The target is a protein from the Terrabacteria group, annotated as containing a phosphomevalonate dehydratase small subunit-like domain. Its site is a largely hydrophobic helical surface bordered by basic residues.

Target sequence: MKKVILHGRKVVGGCSEGEALVTRDTISGWGGIDAMTGTITERRHELRGQSFKDRVLVFPGAKGSSGTSMVFHTTRLVGSAPRALIYNDMTTKAALSSVLLHVPTVTELDRDPLEVIKTGDWVKVDADNGTVEVTRK

Starting minibinder, 86 residues: MKVSEKLKTLDIEGLKEKYGDNFSLKEKVEAIEDFIEFIEDNEENAEEFLDDVKEFVEELAEMGEDDEDIKEFKELFEEVFDKAFN

Folding the sequences together gives this model.
């Protein structure tokens, strides 16, 4: 069993762990997510039909809109939210989505998480210390 | 004065005491704490982040204009963040 540790910048504190769901595609909230299940529904999205519920969601951190933040906040309210977030770049709109989800979030990692983490890996996010531990399976 | 320094004057513990036993309002107080924590950790982004928060709250209020919990959240947000900038 091989472990890799990445270091990054805290956006939202806390510790959580779960199975990774990794995408290089942006995630659109309006029309692209079924908030009741946390399922990506955008027709051409590489993760279409998959749910981020209780998973560690890893994505580029492309700019979101306030609509995307509202959909993520709804997933928190209905219990379909991801367990933690990891994305490449800090932007205030990505940060707002992270805060409204209220899940541990780390960004600006010392290695590209989209290259290091594969869907299905077990990931421990310790945002209070800015660490992401990846266990390949 | 830095936004983070203005925010130190807010009585967050008082807000927790007032709303801590109400599940709907507890989540609203937690969101405000998370906004403040982000600003404290990221002072260079504080004004842009707060503008995004204001936009979100305004859109939420428009979507739920007949919802008393949403109206109360908007008022709480305005009280907390107006003190930070005035």
């Amino acid at each position: 069993m091989k472990k890799v540790i990445l270091h990054g910048r805290k956006v939202v504190g806390g510790c959580s762990e779960g199975e990774a769901l990794v995408t290089r595609d942006t995630i659109s909230g309006w029309g692209g997510i079924d908030a009741m299940t946390g399922t990506i529904t955008e027709r051409r999205h590489e993760l279409r039909g998959q749910s981020f519920k209780d998973r560690v969601l890893v994505f580029p951190g492309a700019k979101g809109s306030s609509g995307t933040s509202m959909v993520f906040h709804t997933t928190r309210l209905v219990g379909s939210a991801p367990r933690a977030l990891i994305y490449n770049d800090m932007t205030t709109k990505a940060a707002l989505s992270s805060v409204l989800l209220h899940v541990p979030t780390v960004t600006e990692l010392d290695r590209d998480p989209l290259e290091v983490i594969k869907t299905g890996d077990w990931v421990k996010v310790d945002a209070d210390n800015g660490t992401v531990e990846v266990t390949r399976k | 004065m830095k936004v983070s320094e203005k925010l130190k004057t807010l009585d967050i513990e008082g807000l927790k005491e007032k709303y801590g036993d109400n599940f709907s309002l507890k989540e609203k107080v937690e969101a405000i704490e998370d906004f403040i924590e982000f600003i404290e950790d990221n002072e260079e982004n504080a004004e842009e982040f707060l503008d995004d928060v204001k936009e979100f709250v305004e859109e939420l209020a428009e979507m739920g204009e007949d919802d008393e919990d949403i109206k109360e959240f908007k008022e709480l947000f305005e009280e907390v963040f107006d003190k930070a900038f005035n």

The target's Met70, Ala95, Leu96, Val99 and Leu100 formed the nonpolar middle of the site, with Arg9, Lys10, Arg76 and Lys93 around it. The binder lay across this surface mainly through its second and third helices. All structures and effects described here were computed, and no binding was measured. Each step was compared with the reference, the best design up to that point.

The first step was Ala31Thr, in the binder's second helix, where alanine only grazed target Val99. The swap was predicted to strengthen binding. Threonine lightly touched target His73, Arg76 and Leu100, and binder Phe49 gained contact with Val99. The slightly larger side chain may have filled spare room. This design became the reference.

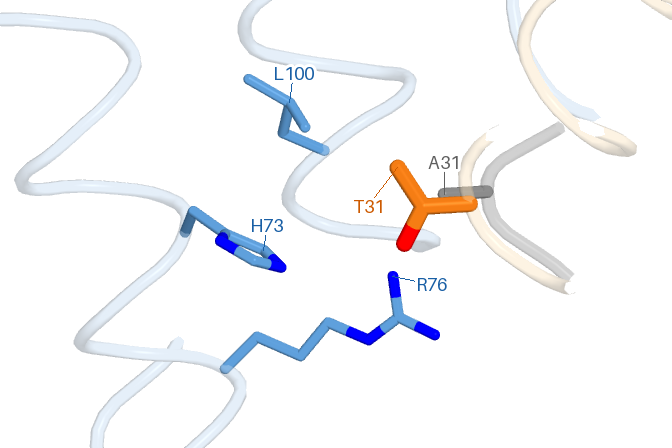
Ala31Thr beside target His73, Arg76 and Leu100, with the old side chain gray, the new one orange and target residues blue. These views use one predicted model apiece and draw its polar contacts as dashes; some don't hold up in repeat predictions, and the text doesn't count them.

Next came Glu27Gln + Glu48Gln + Glu55Pro. These glutamates had, respectively, rested on target Leu77, rested on Thr92 and formed a salt bridge with Lys93. Predicted affinity fell far below the reference, and no reliable bound arrangement emerged. Proline within a helix and the loss of negative charge are both plausible causes, but their effects could not be separated.

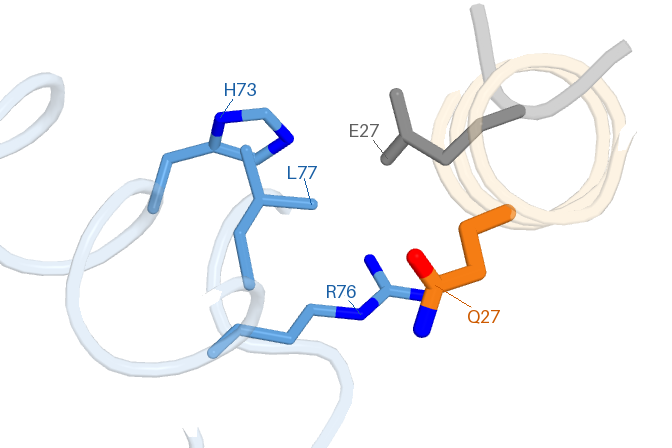
Glu27Gln near target His73, Arg76 and Leu77.

Phe49Leu changed a third-helix ring that sat against target Thr92, Ala95, Leu96 and Val99. Following this swap, the binder was expected to bind much more weakly, and its placement became uncertain. Leucine is hydrophobic too, but probably could not cover the patch as the broad, flat ring had.

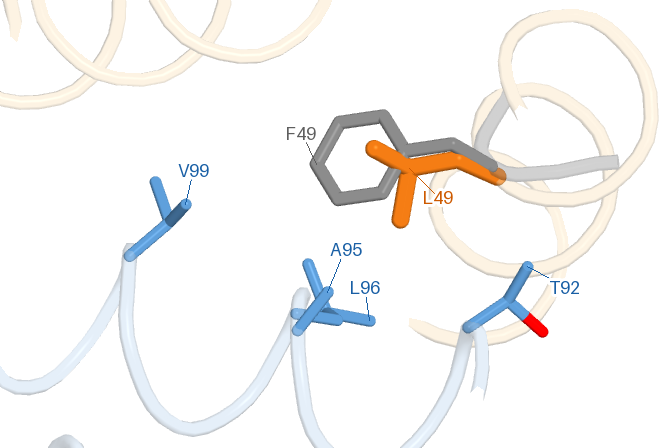
Phe49Leu with target Thr92, Ala95, Leu96 and Val99.

Asp34Asn + Phe35Tyr + Phe38Met altered the second helix. Asp34 had hydrogen-bonded to target His102, Phe35 had covered Leu96, Val99 and Leu100, and Phe38 had met Val11, Met90 and Ala95. The computed effect on binding was strongly negative, leaving no dependable model of the complex. A hydroxyl among nonpolar groups or the loss of a rigid ring could have hurt, though no swap was tested alone.

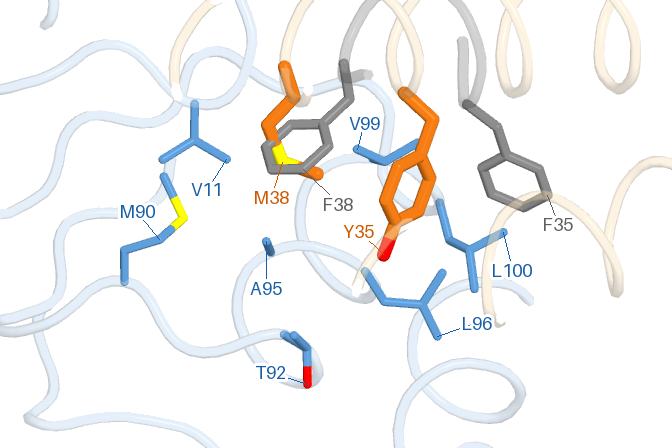
Phe38Met and Phe35Tyr with target Val11, Met90, Ala95, Leu96, Val99 and Leu100.

The binder was then altered by Asn45Leu, where an asparagine early in the third helix had hydrogen-bonded to target Arg9. Its modelled grip loosened greatly, and its position on the target was unresolved. Leucine cannot accept a hydrogen bond, which suggests that this edge needs a polar partner for the arginine.

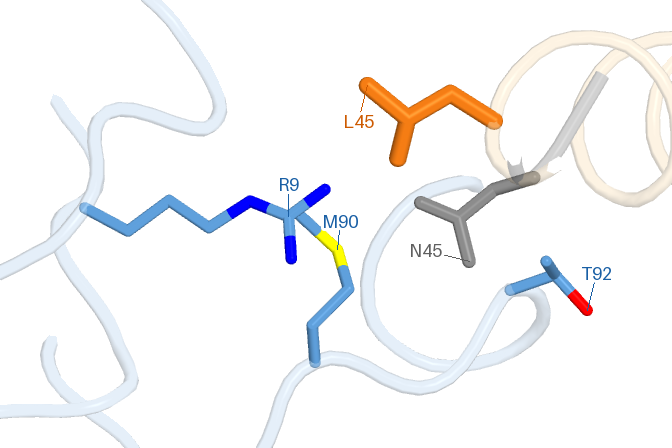
Asn45Leu, laid onto the earlier design's pose, with target Arg9, Met90 and Thr92.

Asn45Ser + Phe49Arg + Leu60Phe changed that same partner of Arg9, the ring over the target's Leu96 patch, and a leucine touching target Met70. The combination was predicted to make binding far worse, with no trustworthy placement. A charged arginine on a nonpolar patch is a natural suspect, although the other swaps may have contributed.

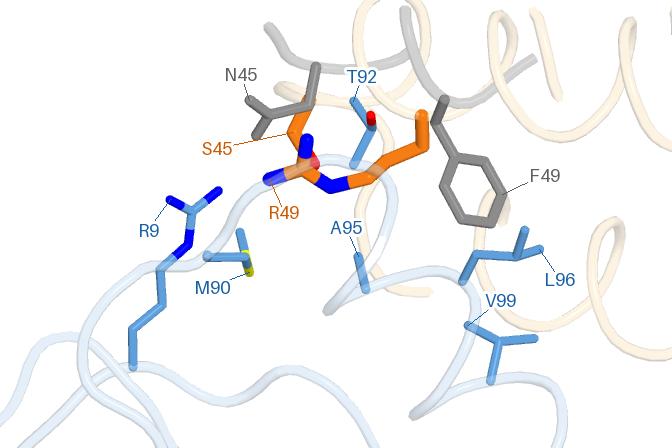
Phe49Arg and Asn45Ser with target Arg9, Thr92, Ala95, Leu96 and Val99.

Glu48Phe replaced a third-helix glutamate lying against target Thr92. The prediction was that it weakened binding severely, and the binder found no convincing position. That modest contact does not explain so large a change, though a bulky nonpolar ring may suit this polar rim poorly.

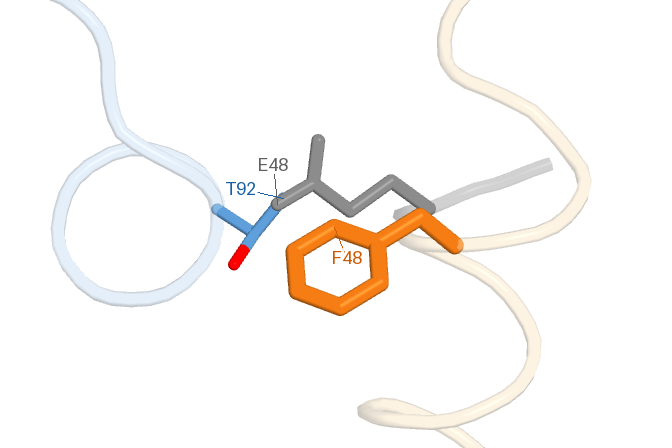
Glu48Phe beside target Thr92.

Lys28Tyr changed a second-helix residue with no consistent target contact. Computed affinity rose far above the reference. Tyrosine made no consistent contact either, so the contacts do not explain the gain. Removing a positive charge near a basic site, or steadying the binder's fold, might have helped. The reference now carried Ala31Thr + Lys28Tyr.

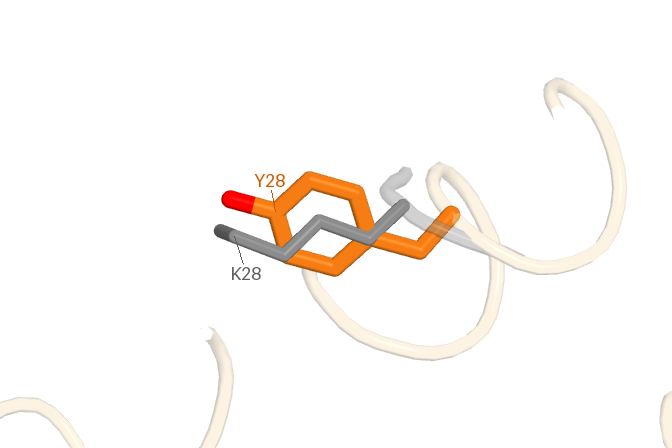
Lys28Tyr, with no target residue close enough to be drawn.

The next step was Asn42Asp + Glu48Asn + Asp52Glu. Loop residue Asn42 had hydrogen-bonded to target Arg9, and Glu48 had leaned on Thr92. Asp52 had hydrogen-bonded to Thr92 and the Lys93 backbone while pairing with the Lys93 side chain. Afterward, the binder was expected to bind much more weakly. Glu52 kept the salt bridge but not the hydrogen bonds, Asn48 only brushed Thr92, and Asp42 lost its contact. Binder Glu44 and Asn45 also released Arg9, and Phe49 left Thr92. This polar network apparently depends on precise geometry, which even conservative swaps can disturb.

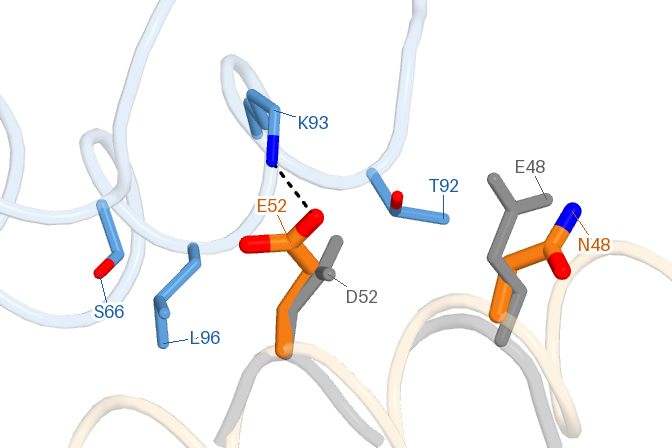
Asp52Glu and Glu48Asn with target Thr92, Lys93 and Leu96.

Glu59Asp shortened a third-helix side chain that hydrogen-bonded to target Ser66 and touched Met70. The predicted effect was roughly neutral. Aspartate kept the hydrogen bond and gave up the Met70 contact, suggesting that the latter mattered little. The reference stayed unchanged.

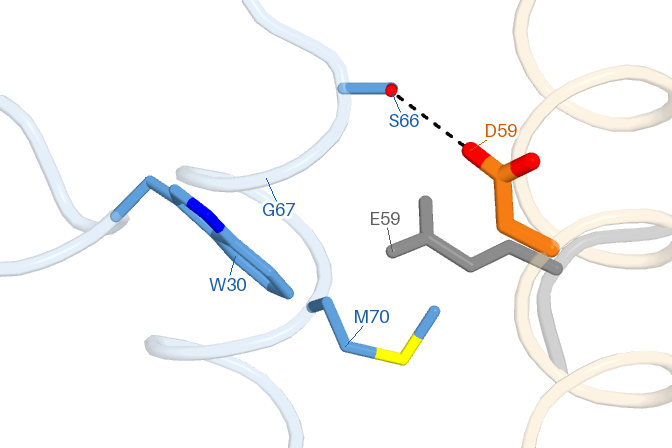
Glu59Asp with target Trp30, Ser66 and Met70.

Phe81Lys altered the binder's fourth helix, at a position with no regular target contact. The modelled grip stayed about as it was. Lysine also stayed clear of the target, which probably explains the tolerance, although binder Asn45 picked up contact with Thr92. The swap was not kept.

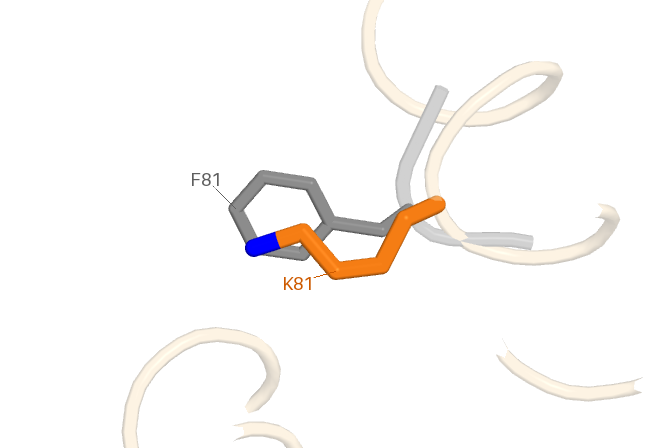
Phe81Lys, with no target residue near enough to show.

Asn22Glu changed a binder loop residue that likewise lacked a lasting contact. It was predicted to make binding far worse. Glutamate did not engage the target, but contacts shifted elsewhere. Target Arg76 traded binder Glu27 for Glu30, Glu37 paired with target Lys10, Glu55 met Ser66, and Asp52 lost its packing on Thr92. These mixed changes do not account for the decline.

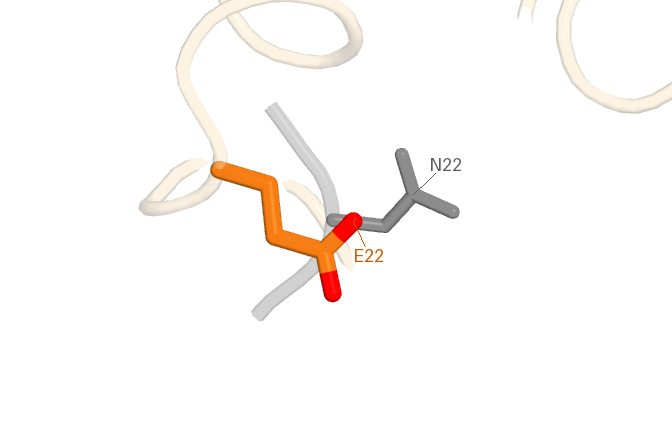
Asn22Glu, with no target residue within drawing range.

Asp41Gly + Asn42Trp + Asp52Tyr replaced the binder's salt bridge to target Lys10, a hydrogen bond to Arg9, and its links to Thr92 and Lys93. The prediction was a major weakening, with no credible bound arrangement. Stripping polar partners from the basic rim probably cost too much, though the individual shares are unknown.

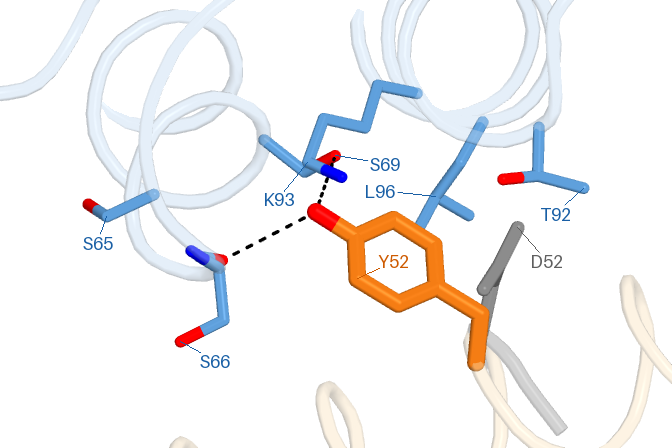
Asp52Tyr with target Ser66, Thr92, Lys93 and Leu96.

Phe49Trp returned to the ring on target Thr92, Ala95, Leu96 and Val99. Expected affinity dropped steeply, and the complex could not be modelled reliably. With smaller leucine, charged arginine and larger tryptophan all appearing in poor designs, this patch seems to select for phenylalanine's shape as well as its hydrophobicity.

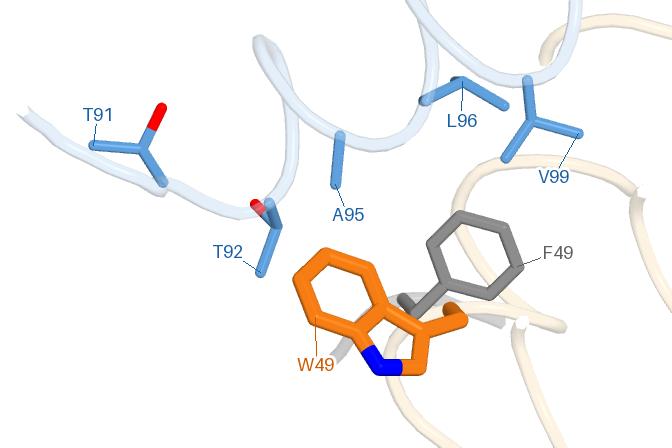
Phe49Trp with target Thr92, Ala95, Leu96 and Val99.

Then came Leu7Phe + Glu27Lys + Phe35Ile. Leu7, in a loop, had no persistent target contact, Glu27 now formed a salt bridge with target Arg76, and Phe35 covered Leu96, Val99 and Leu100. Following these swaps, the binder was predicted to bind more strongly. Phe7 stayed off the target, Lys27 lay along Arg76 with a backbone hydrogen bond, and Ile35 only skimmed Val99. Binder Phe23 reached target Leu77, Tyr28 reached His73, and Glu30 paired with Arg76, while Asp52 and Glu55 lost some contacts around Thr92 and Lys93. The second helix may have settled closer to the Arg76 side, but no single swap can be credited. All three entered the reference.

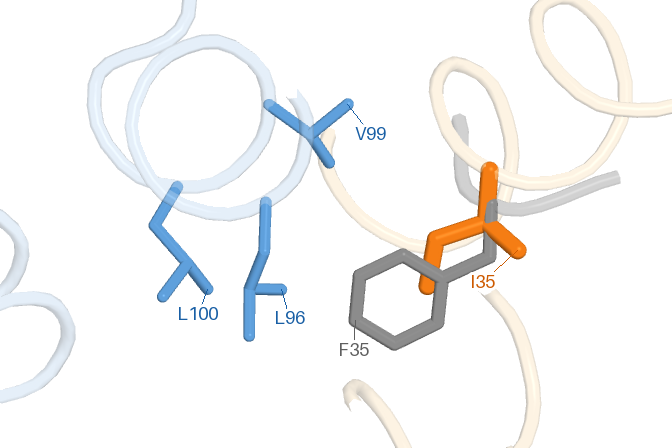
Phe35Ile with target Leu96, Val99 and Leu100.

Lys27Trp + Glu48Gln + Phe56Tyr changed the lysine on target Arg76, the glutamate on Thr92, and a ring against Ser69, Met70, His73 and Leu100. The computed effect was strongly negative. Yet Trp27 kept Arg76 and added Leu77, Gln48 kept Thr92, and Tyr56 added Leu96 and a hydrogen bond to His73. Binder Glu55 regained Lys93 and Met63 met target Trp30, while Phe23 lost Leu77. The contacts do not explain the decline, and they show that a fuller interface need not be a better one.

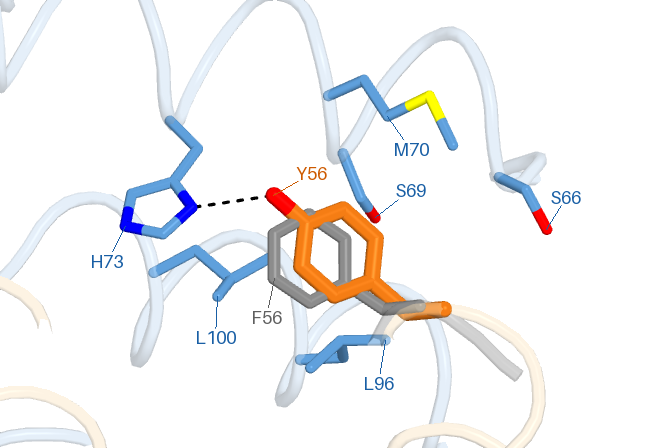
Phe56Tyr with target Ser69, Met70, His73, Leu96 and Leu100.

The best design overall carried Leu7Phe + Glu27Lys + Lys28Tyr + Ala31Thr + Phe35Ile. It was predicted to bind far better than the start, through a confidently modelled interface.

Final sequence: MKVSEKFKTLDIEGLKEKYGDNFSLKKYVETIEDIIEFIEDNEENAEEFLDDVKEFVEELAEMGEDDEDIKEFKELFEEVFDKAFN

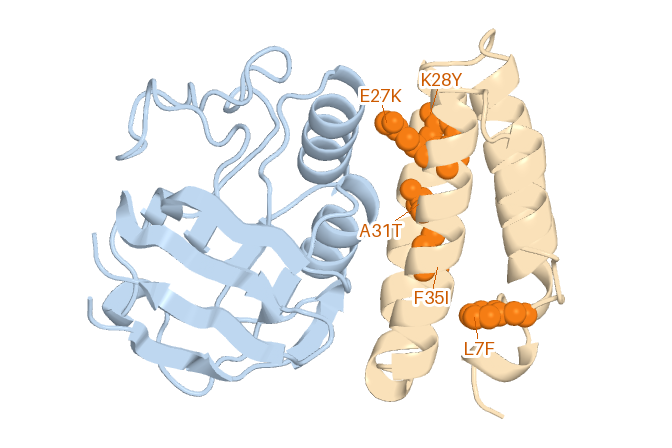
The final complex, with the target pale blue, the binder pale orange and side chains that differ from the start as orange spheres.

Against this target, the predictions favor a well-fitted hydrophobic center. Binder position 49 prefers phenylalanine over Ala95, Leu96 and Val99. Phe38 covers target Val11 and Met90, and Phe56 covers Met70 and Leu100, though neither was varied alone. Position 35 accepted isoleucine in combination.

Around that center, the predictions favor polar and acidic partners: binder Asn42, Glu44 and Asn45 for target Arg9, Glu37 and Asp41 for Lys10, and Glu48 and Asp52 for Thr92 and Lys93. Either acid at position 59 serves target Ser66. On the target's His73 and Arg76 side, they favor tyrosine at 28 and threonine at 31, which hydrogen-bonded to Arg76 in the final model alongside Lys27 and Glu30. They disfavor resizing Phe49, placing hydrophobic side chains at 45 or 48, reworking several rim residues at once, and introducing glutamate at 22, even though that loop position did not steadily touch the target.